Student: The target is an HNH endonuclease from Streptomycetaceae, possibly a single domain of it: MKRPGNVLTAVLAAHGGRCACHGACGKTHTGDDERCNATHSAKNKPLLAAPQTPHASEVQNAAAPLAELRPWCWACWRDALAAERARVSEQRSQELADMQIDLFDIGTDTAA

The starting nanobody, numbered sequentially along its chain, is: EVQLVESGGGLVQAGGSLRLSCVASGITLRDDDLAWYRQPPGNERDWVATIPLGLIQYADSVKGRFTVSRDNAKNTLYLQMNSLEPEDTATYYCWDSDNDIWGQGTLVTVSS

Computed backbone of the complex, before any changes:
């Protein structure tokens, strides 16, 4: 099958013209199937063809294969991405804190 | 006063390149959801590139030829246009979705 001429068009055809967020953005959606109700508008604000599971890395999000892409409204994508980045940042901070505890336990580096 | 000002448009031969700039004043573009649109003569405005946080999406008609970048220190959004075709002739606009503000536009004319 020929690749469609527009990745967003292919994603909309496969998944509908409605945001696919089921709550990864942190909101409780009251629409059908507990899904966001935002719809595609090419003239105002198109939906985004973006990974179903956001990656913290922009490169990974940009490189996601067509099969992973879903339609997102900008608000849900922004919040879901921010949540994933916050999760990764918290994990990094905990790892650094664990390293600092190890340095503190040396005992000879403490100033008076 | 709040405004977006596009610049860099002009007359260019097919196959040529231009870089458009969108400079904000009175607001900060950092972390805003932005877009480039264009309006060909006699046609409706349509999206060229959408730049939500952490993701860039291009219309298929420009993918591989146009590149968006953001310089937060200069409060500026760029559109690098390569391999220009006569069909790229349009007035180009930047849009700050968060503030719902459009620039005045910059005309690009691509001659054969």

Every structure and effect discussed here comes from a prediction model, with no binding measured.

How does L53Y+L55T+Q57I in the binder's CDR2 fare? L53 makes a backbone hydrogen bond to target W77, L55 rests against L48 and W77, and Q57 touches L48 while hydrogen bonding to the backbone of L47 and A49.

Tutor: Predicted affinity is far lower, and no reliable pose emerges. Isoleucine cannot make glutamine's side-chain hydrogen bonds and threonine offers less nonpolar surface than leucine, so either could contribute.

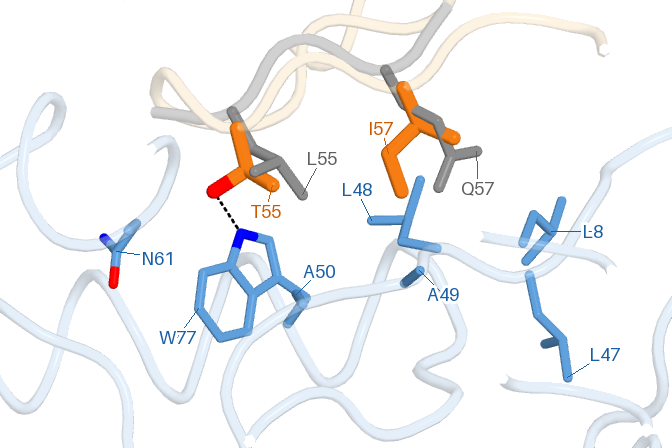
L55T and Q57I near target L47, L48, A49 and W77, with old side chains gray, new ones orange and target residues blue. Here and below, any dashes link polar atoms that lie close in one sampled model; a bond that most other predictions lack is treated as absent in the text.

Student: What about L53F+Q57H, replacing the residues that bond to target W77 and the L47 and A49 backbone?

Tutor: Predicted binding is essentially unchanged, so the starting design stays. F53 lies against target W77 and R78. H57 contacts L8, L48 and A49 and keeps the A49 bond, suggesting that histidine can stand in for glutamine.

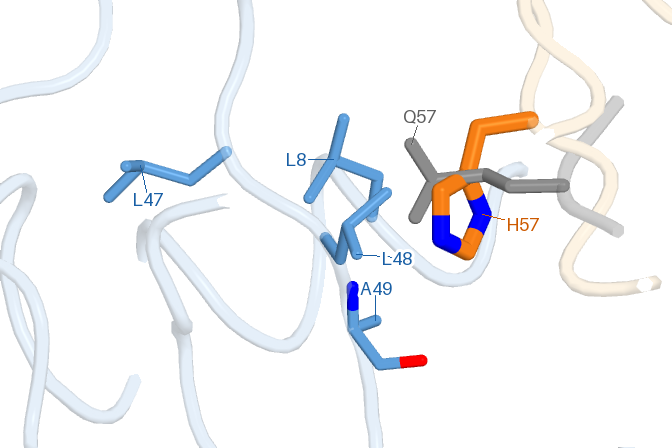
Q57H beside target L8, L47, L48 and A49.

Student: And D31F+L34G+G54D? In CDR1, D31 has a backbone hydrogen bond to target R78 and L34 grazes W74. In CDR2, G54 brushes E58, N61, L81 and R85.

Tutor: The predicted effect is strongly negative, with no dependable placement of the binder. Residue 34 usually faces a nanobody's core, where glycine could leave a cavity, and target E58 might repel D54.

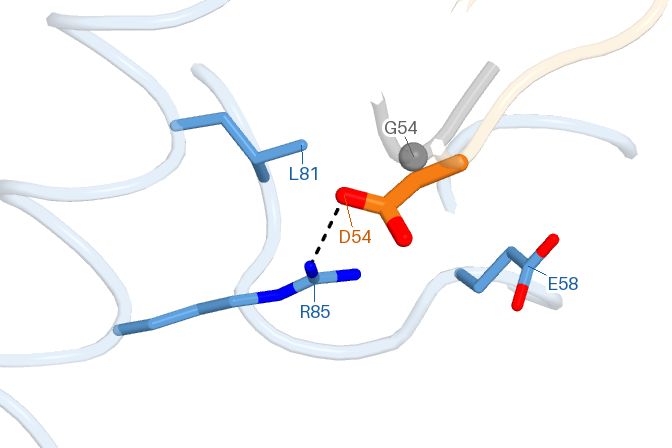
G54D with target E58, L81 and R85.

Student: Next is D33M+P52A+L53F. D33 touches target W74 and forms a salt bridge with R78, P52 contacts L48 and W74, and L53 bonds to W77.

Tutor: This is predicted to boost binding and becomes the best design so far. M33 lies against target W74 and R78, A52 keeps the L48 contact, and F53 reaches L81 and R85. Binder Y58 and D60 gain hydrogen bonds to N6. Nonpolar packing on this helix may outweigh the lost salt bridge, though no substitution can be credited alone.

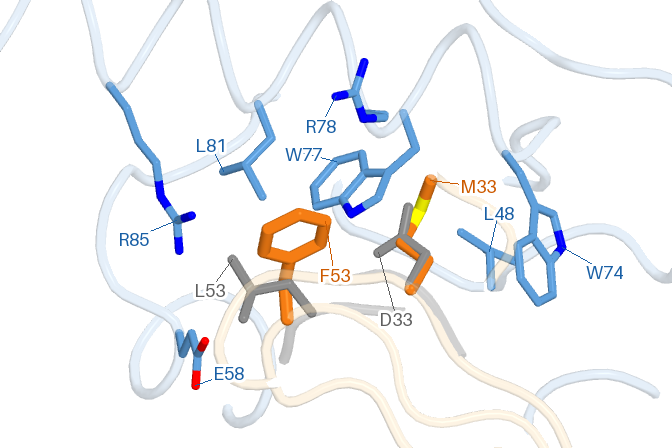
L53F and D33M near target W74, W77, R78, L81 and R85, with the old binder laid onto the new pose.

Student: From there, what does R30P+L34D+Y58L do? R30 has no lasting target contact, L34 skims W74, and Y58's backbone bonds to N6.

Tutor: Predicted affinity drops sharply. None of the new residues holds a target contact, and binder M33 loses R78 while T50 loses W74. An aspartate facing the core or a proline constraining CDR1 could distort the binding surface.

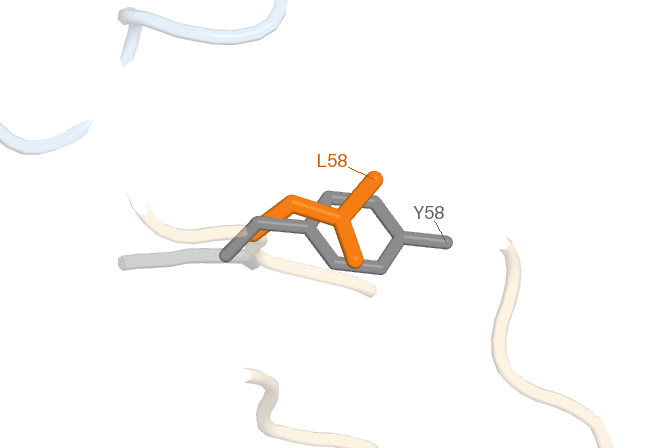
Y58L, with no target residue close enough to be drawn.

Student: Consider A35V+F53G+D98R. A35 grazes target W74, F53 rests on L81 and R85, and D98 in CDR3 forms a salt bridge with R78.

Tutor: That is predicted to diminish binding. V35 makes no stable contact, G53 only brushes target E58, and R98 puts a positive charge beside R78. Lost packing and charge repulsion are both plausible causes.

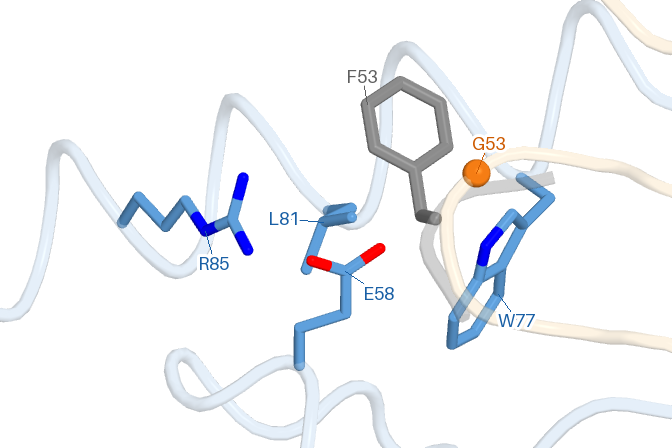
F53G near target E58, W77, L81 and R85.

Student: How about D31N+T50F+F53I? D31 lightly touches target R85, T50 in CDR2 contacts W74, and F53 meets L81 and R85.

Tutor: The predicted effect is large and negative. N31 loses touch, F50 contacts target L48 and W74, and I53 sits against E58. Binder L55 loses A50, and Y58 its bond to N6. The bulk at position 50 may shift the binder, or isoleucine may fit the helix poorly.

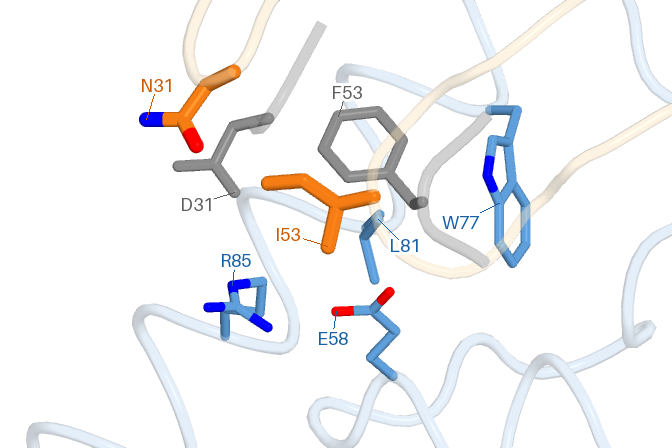
F53I and D31N with target E58, W77, L81 and R85.

Student: And F53D+Q57Y? F53 leans on target L81 and R85, while Q57 contacts L8, L48 and A49 and bonds to the L47 and A49 backbone.

Tutor: Predicted affinity is much lower. D53 touches target L81 and gains a salt bridge with R85, but approaches the like-charged E58. Y57 keeps only its contact and bond with A49. The new bridge apparently cannot offset these costs.

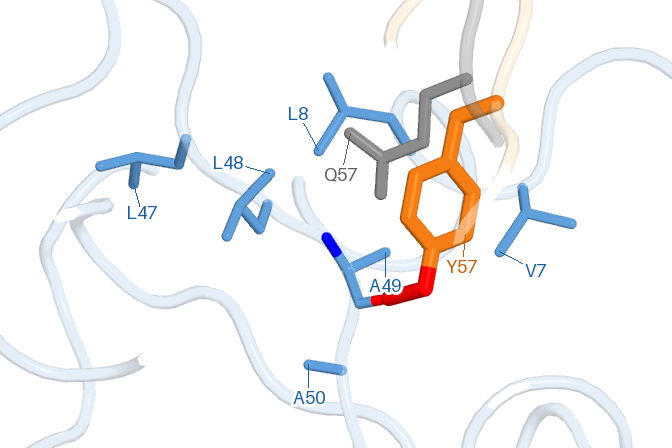
Q57Y beside target L8, L47, L48 and A49.

Student: What happens with R30H+F53K+Q57I? R30 has no regular partner, F53 contacts target L81 and R85, and Q57 bonds to L47 and A49.

Tutor: The variant is predicted to diminish binding greatly. H30 finds no partner, K53 merely grazes target R78, and I57 touches L48 without hydrogen bonding. Lysine probably suits the arginine-bearing helix poorly, and isoleucine leaves the backbone groups unpaired.

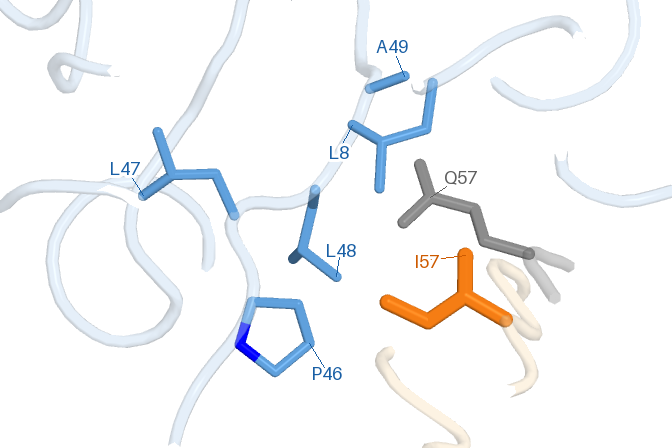
Q57I near target L8, L47, L48 and A49.

Student: Now M33V+G54Y+L55W. M33 contacts target W74 and R78, G54 skims E58 and A62, and L55 nestles against A50, N61 and W77.

Tutor: Here the predicted effect is severely negative, and the model finds no convincing pose. Adjacent large rings may overcrowd CDR2, and valine lacks methionine's reach, but both explanations are tentative.

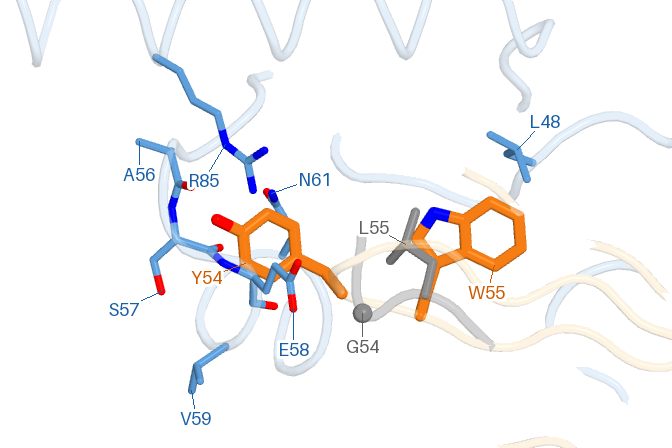
L55W and G54Y near target L48, E58, N61 and R85, with the variant laid onto the earlier design's pose.

Student: What of G54T+L55V+S97R? G54 brushes target E58 and A62, L55 meets A50, N61 and W77, and S97 in CDR3 touches W74.

Tutor: Predicted affinity falls steeply, again without a trustworthy pose. Valine may be too short to fill leucine's place, and R97 could bring positive charge near target R78.

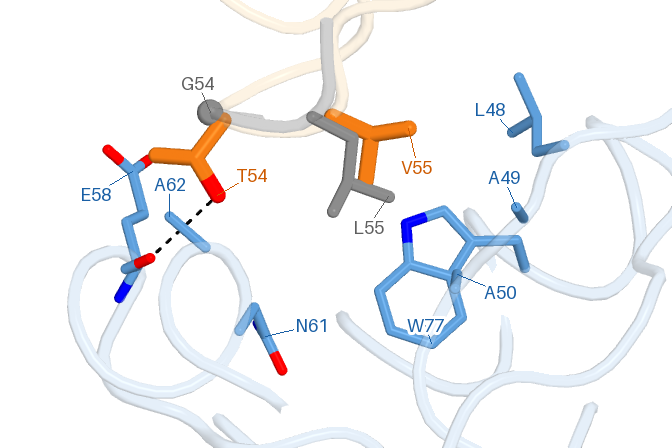
L55V and G54T with target A50, E58, N61, A62 and W77.

Student: And Q57Y+S97T? Q57 contacts target L8, L48 and A49 and bonds to L47 and A49, while S97 sits against W74.

Tutor: The predicted effect is negative. T97 keeps target W74 and adds hydrogen bonding to R78. Y57 retains L48 and the A49 bond but loses L8 and L47, and binder Y58 and D60 lose their bonds to N6. Tyrosine may be too long to seat this edge of the interface properly.

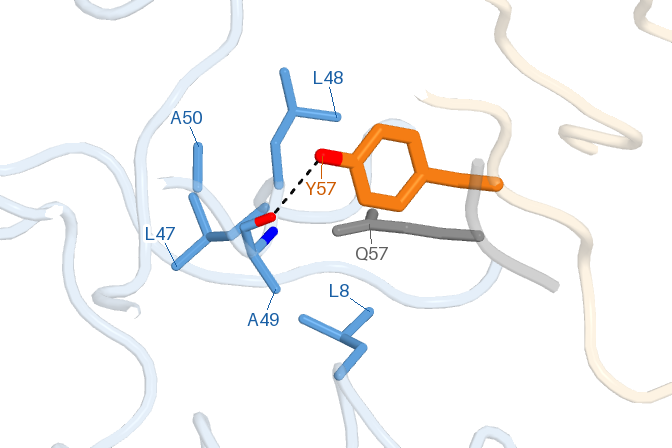
Q57Y next to target L8, L47, L48 and A49.

Student: How does G54L+Y58F+D98N compare? G54 grazes target E58 and A62, Y58's backbone bonds to N6, and D98 pairs with R78.

Tutor: Predicted affinity holds about level, and the variant is not carried forward. L54 contacts target E58, V59 and A62, F58 has no lasting contact, and N98 touches R78 without a salt bridge. Gains and losses may cancel. Neither glycine at 54 nor the charge at 98 seems indispensable.

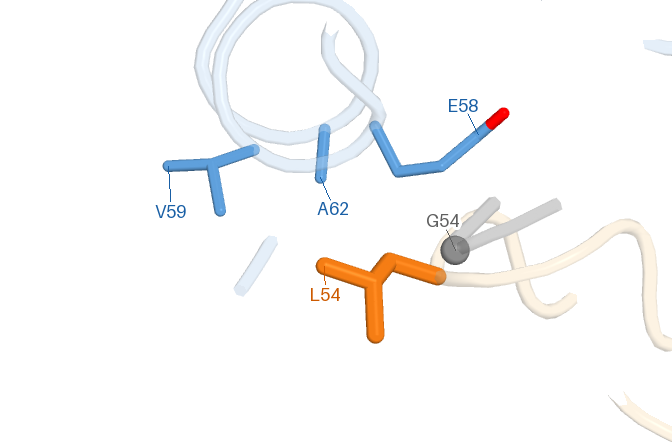
G54L with target E58, V59 and A62.

Student: Take Q57H+S97Y. Q57 contacts target L8, L48 and A49 and bonds to L47 and A49, and S97 touches W74.

Tutor: Predicted affinity is higher, making this the best design so far. H57 keeps the packing and the bond to target A49. Y97 rests against W74 and hydrogen bonds to the A75 backbone. Tyrosine's ring and hydroxyl plausibly supply the gain, since Q57H appeared earlier in a neutral variant, but neither substitution is tried alone.

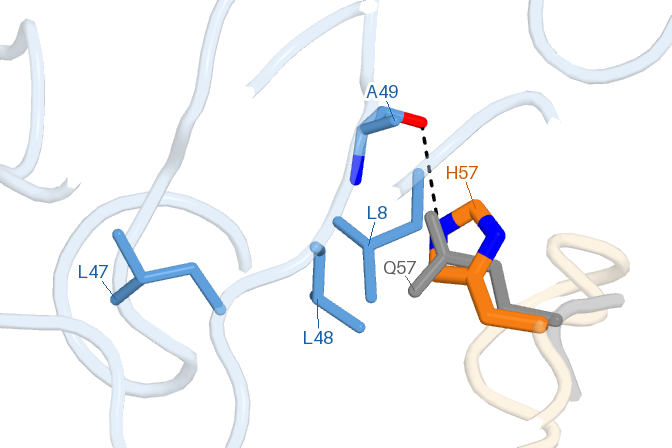
Q57H alongside target L8, L47, L48 and A49.

Student: On that design, what about G54P+L55V+D98E? G54 skims target E58 and A62, L55 contacts A50, N61 and W77, and D98 pairs with R78.

Tutor: It is predicted to diminish binding substantially. P54 touches target A62, and E98 keeps the salt bridge while adding a hydrogen bond to W74. V55 only brushes L48 and A49, and binder F53 loses L81. The shorter valine or rigid proline probably unsettles CDR2.

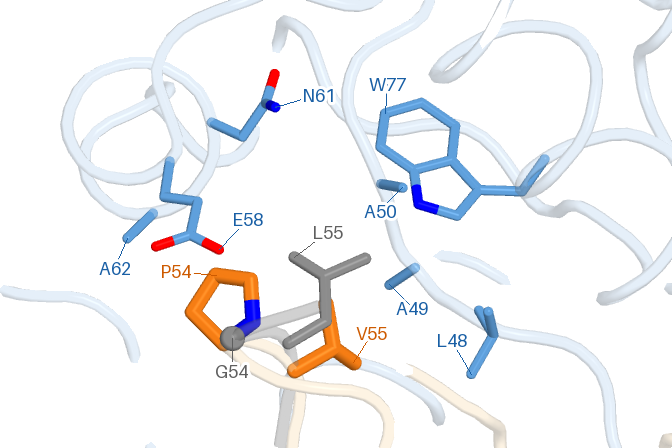
L55V and G54P near target L48, A49, A50, N61, A62 and W77.

Student: And F53L+H57Q+Y97S? F53 now contacts target R78 and L81, H57 meets L8, L48 and A49, and Y97 engages W74 and A75.

Tutor: Restoring these starting residues gives a negative predicted effect. L53 keeps the same partners and Q57 regains the bond to target L47, but S97 loses the A75 bond and binder M33 loses R78. That fits a useful role for Y97 without isolating it.

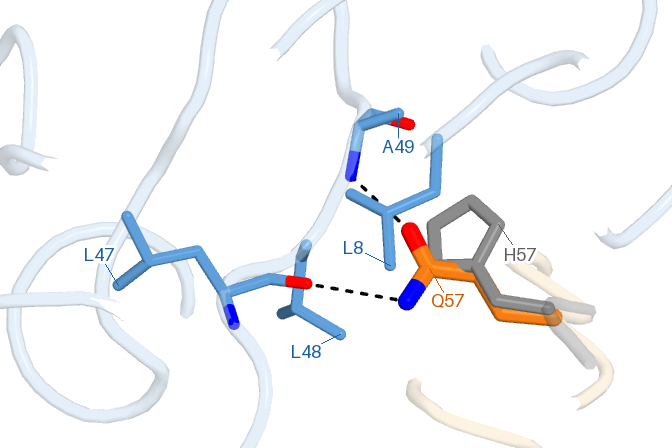
H57Q beside target L8, L47, L48 and A49.

Student: What does R30H+A52W+H57M do? R30 grazes target E58, A52 touches L48, and H57 contacts L8, L48 and A49 and bonds to the A49 backbone.

Tutor: Predicted affinity is far lower. H30 has no stable contact, W52 meets target W77 and L81 instead of L48, and M57 lies along P46, L47 and L48 with no hydrogen bond. Tryptophan may displace CDR2 while methionine gives up its polar anchor.

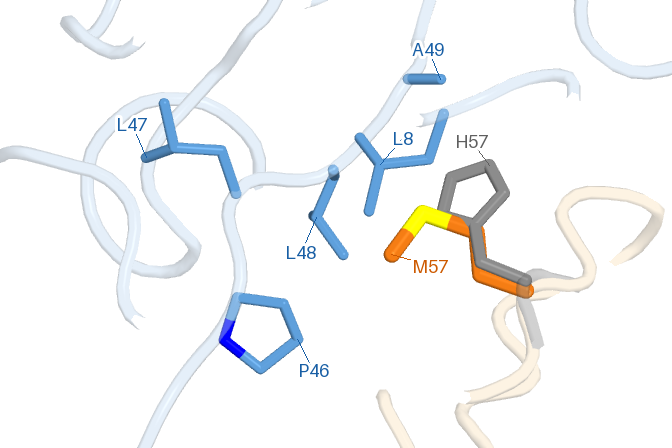
H57M with target L8, P46, L47, L48 and A49.

Student: How about F53D+Y97P? F53 rests on target R78 and L81, and Y97 contacts W74 and bonds to A75.

Tutor: This pair is predicted to diminish binding. D53 contacts target L81 and bridges to R85, but again sits close to the negative E58. P97 keeps W74 without the A75 bond. Repulsion and the loss of both aromatic rings may each contribute.

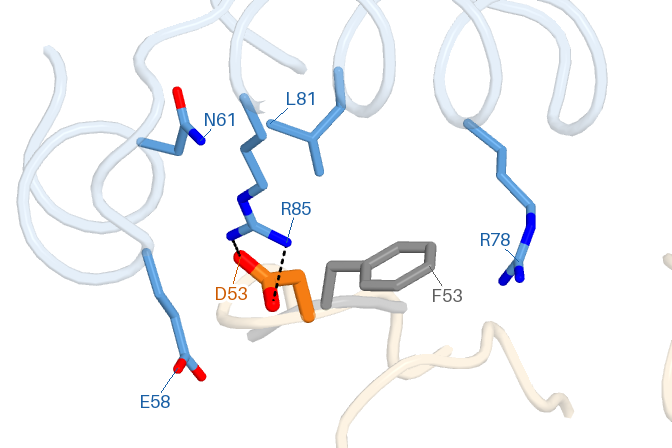
F53D among target E58, R78, L81 and R85.

Student: Which design is best overall?

Tutor: The one carrying D33M+P52A+L53F+Q57H+S97Y. Its predicted affinity is much higher than the starting design's, with moderate confidence in the interface.

Its sequence is: EVQLVESGGGLVQAGGSLRLSCVASGITLRDDMLAWYRQPPGNERDWVATIAFGLIHYADSVKGRFTVSRDNAKNTLYLQMNSLEPEDTATYYCWDYDNDIWGQGTLVTVSS

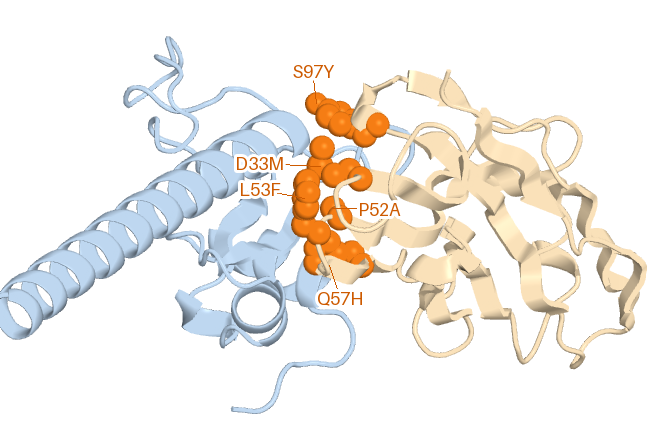
The final complex, with the target pale blue, the binder pale orange and side chains differing from the start as orange spheres.

Student: So what does this target want from a binder?

Tutor: The predictions favor nonpolar and aromatic side chains along the target helix bearing W74, W77, R78 and L81. Binder M33 covers W74 and R78, F53 meets R78 and L81, and Y97 contacts W74 while bonding to A75. D98 complements R78, though asparagine appears tolerable.

Along the target strand from L48 to A50, they favor a small residue at binder position 52, leucine at 55, and histidine or glutamine at 57 to combine packing with backbone hydrogen bonding. Around these, binder W47, T50 and W95 add packing, Y37 and D60 add hydrogen bonds, and D46 and R70 form salt bridges with target K43 and E58.

They disfavor charge at binder position 53, arginine at 97 or 98, large rings at 50 or 52, tyrosine or purely nonpolar residues at 57, and replacing L34 or L55. Every variant combines substitutions, so these preferences are inferred from patterns across them.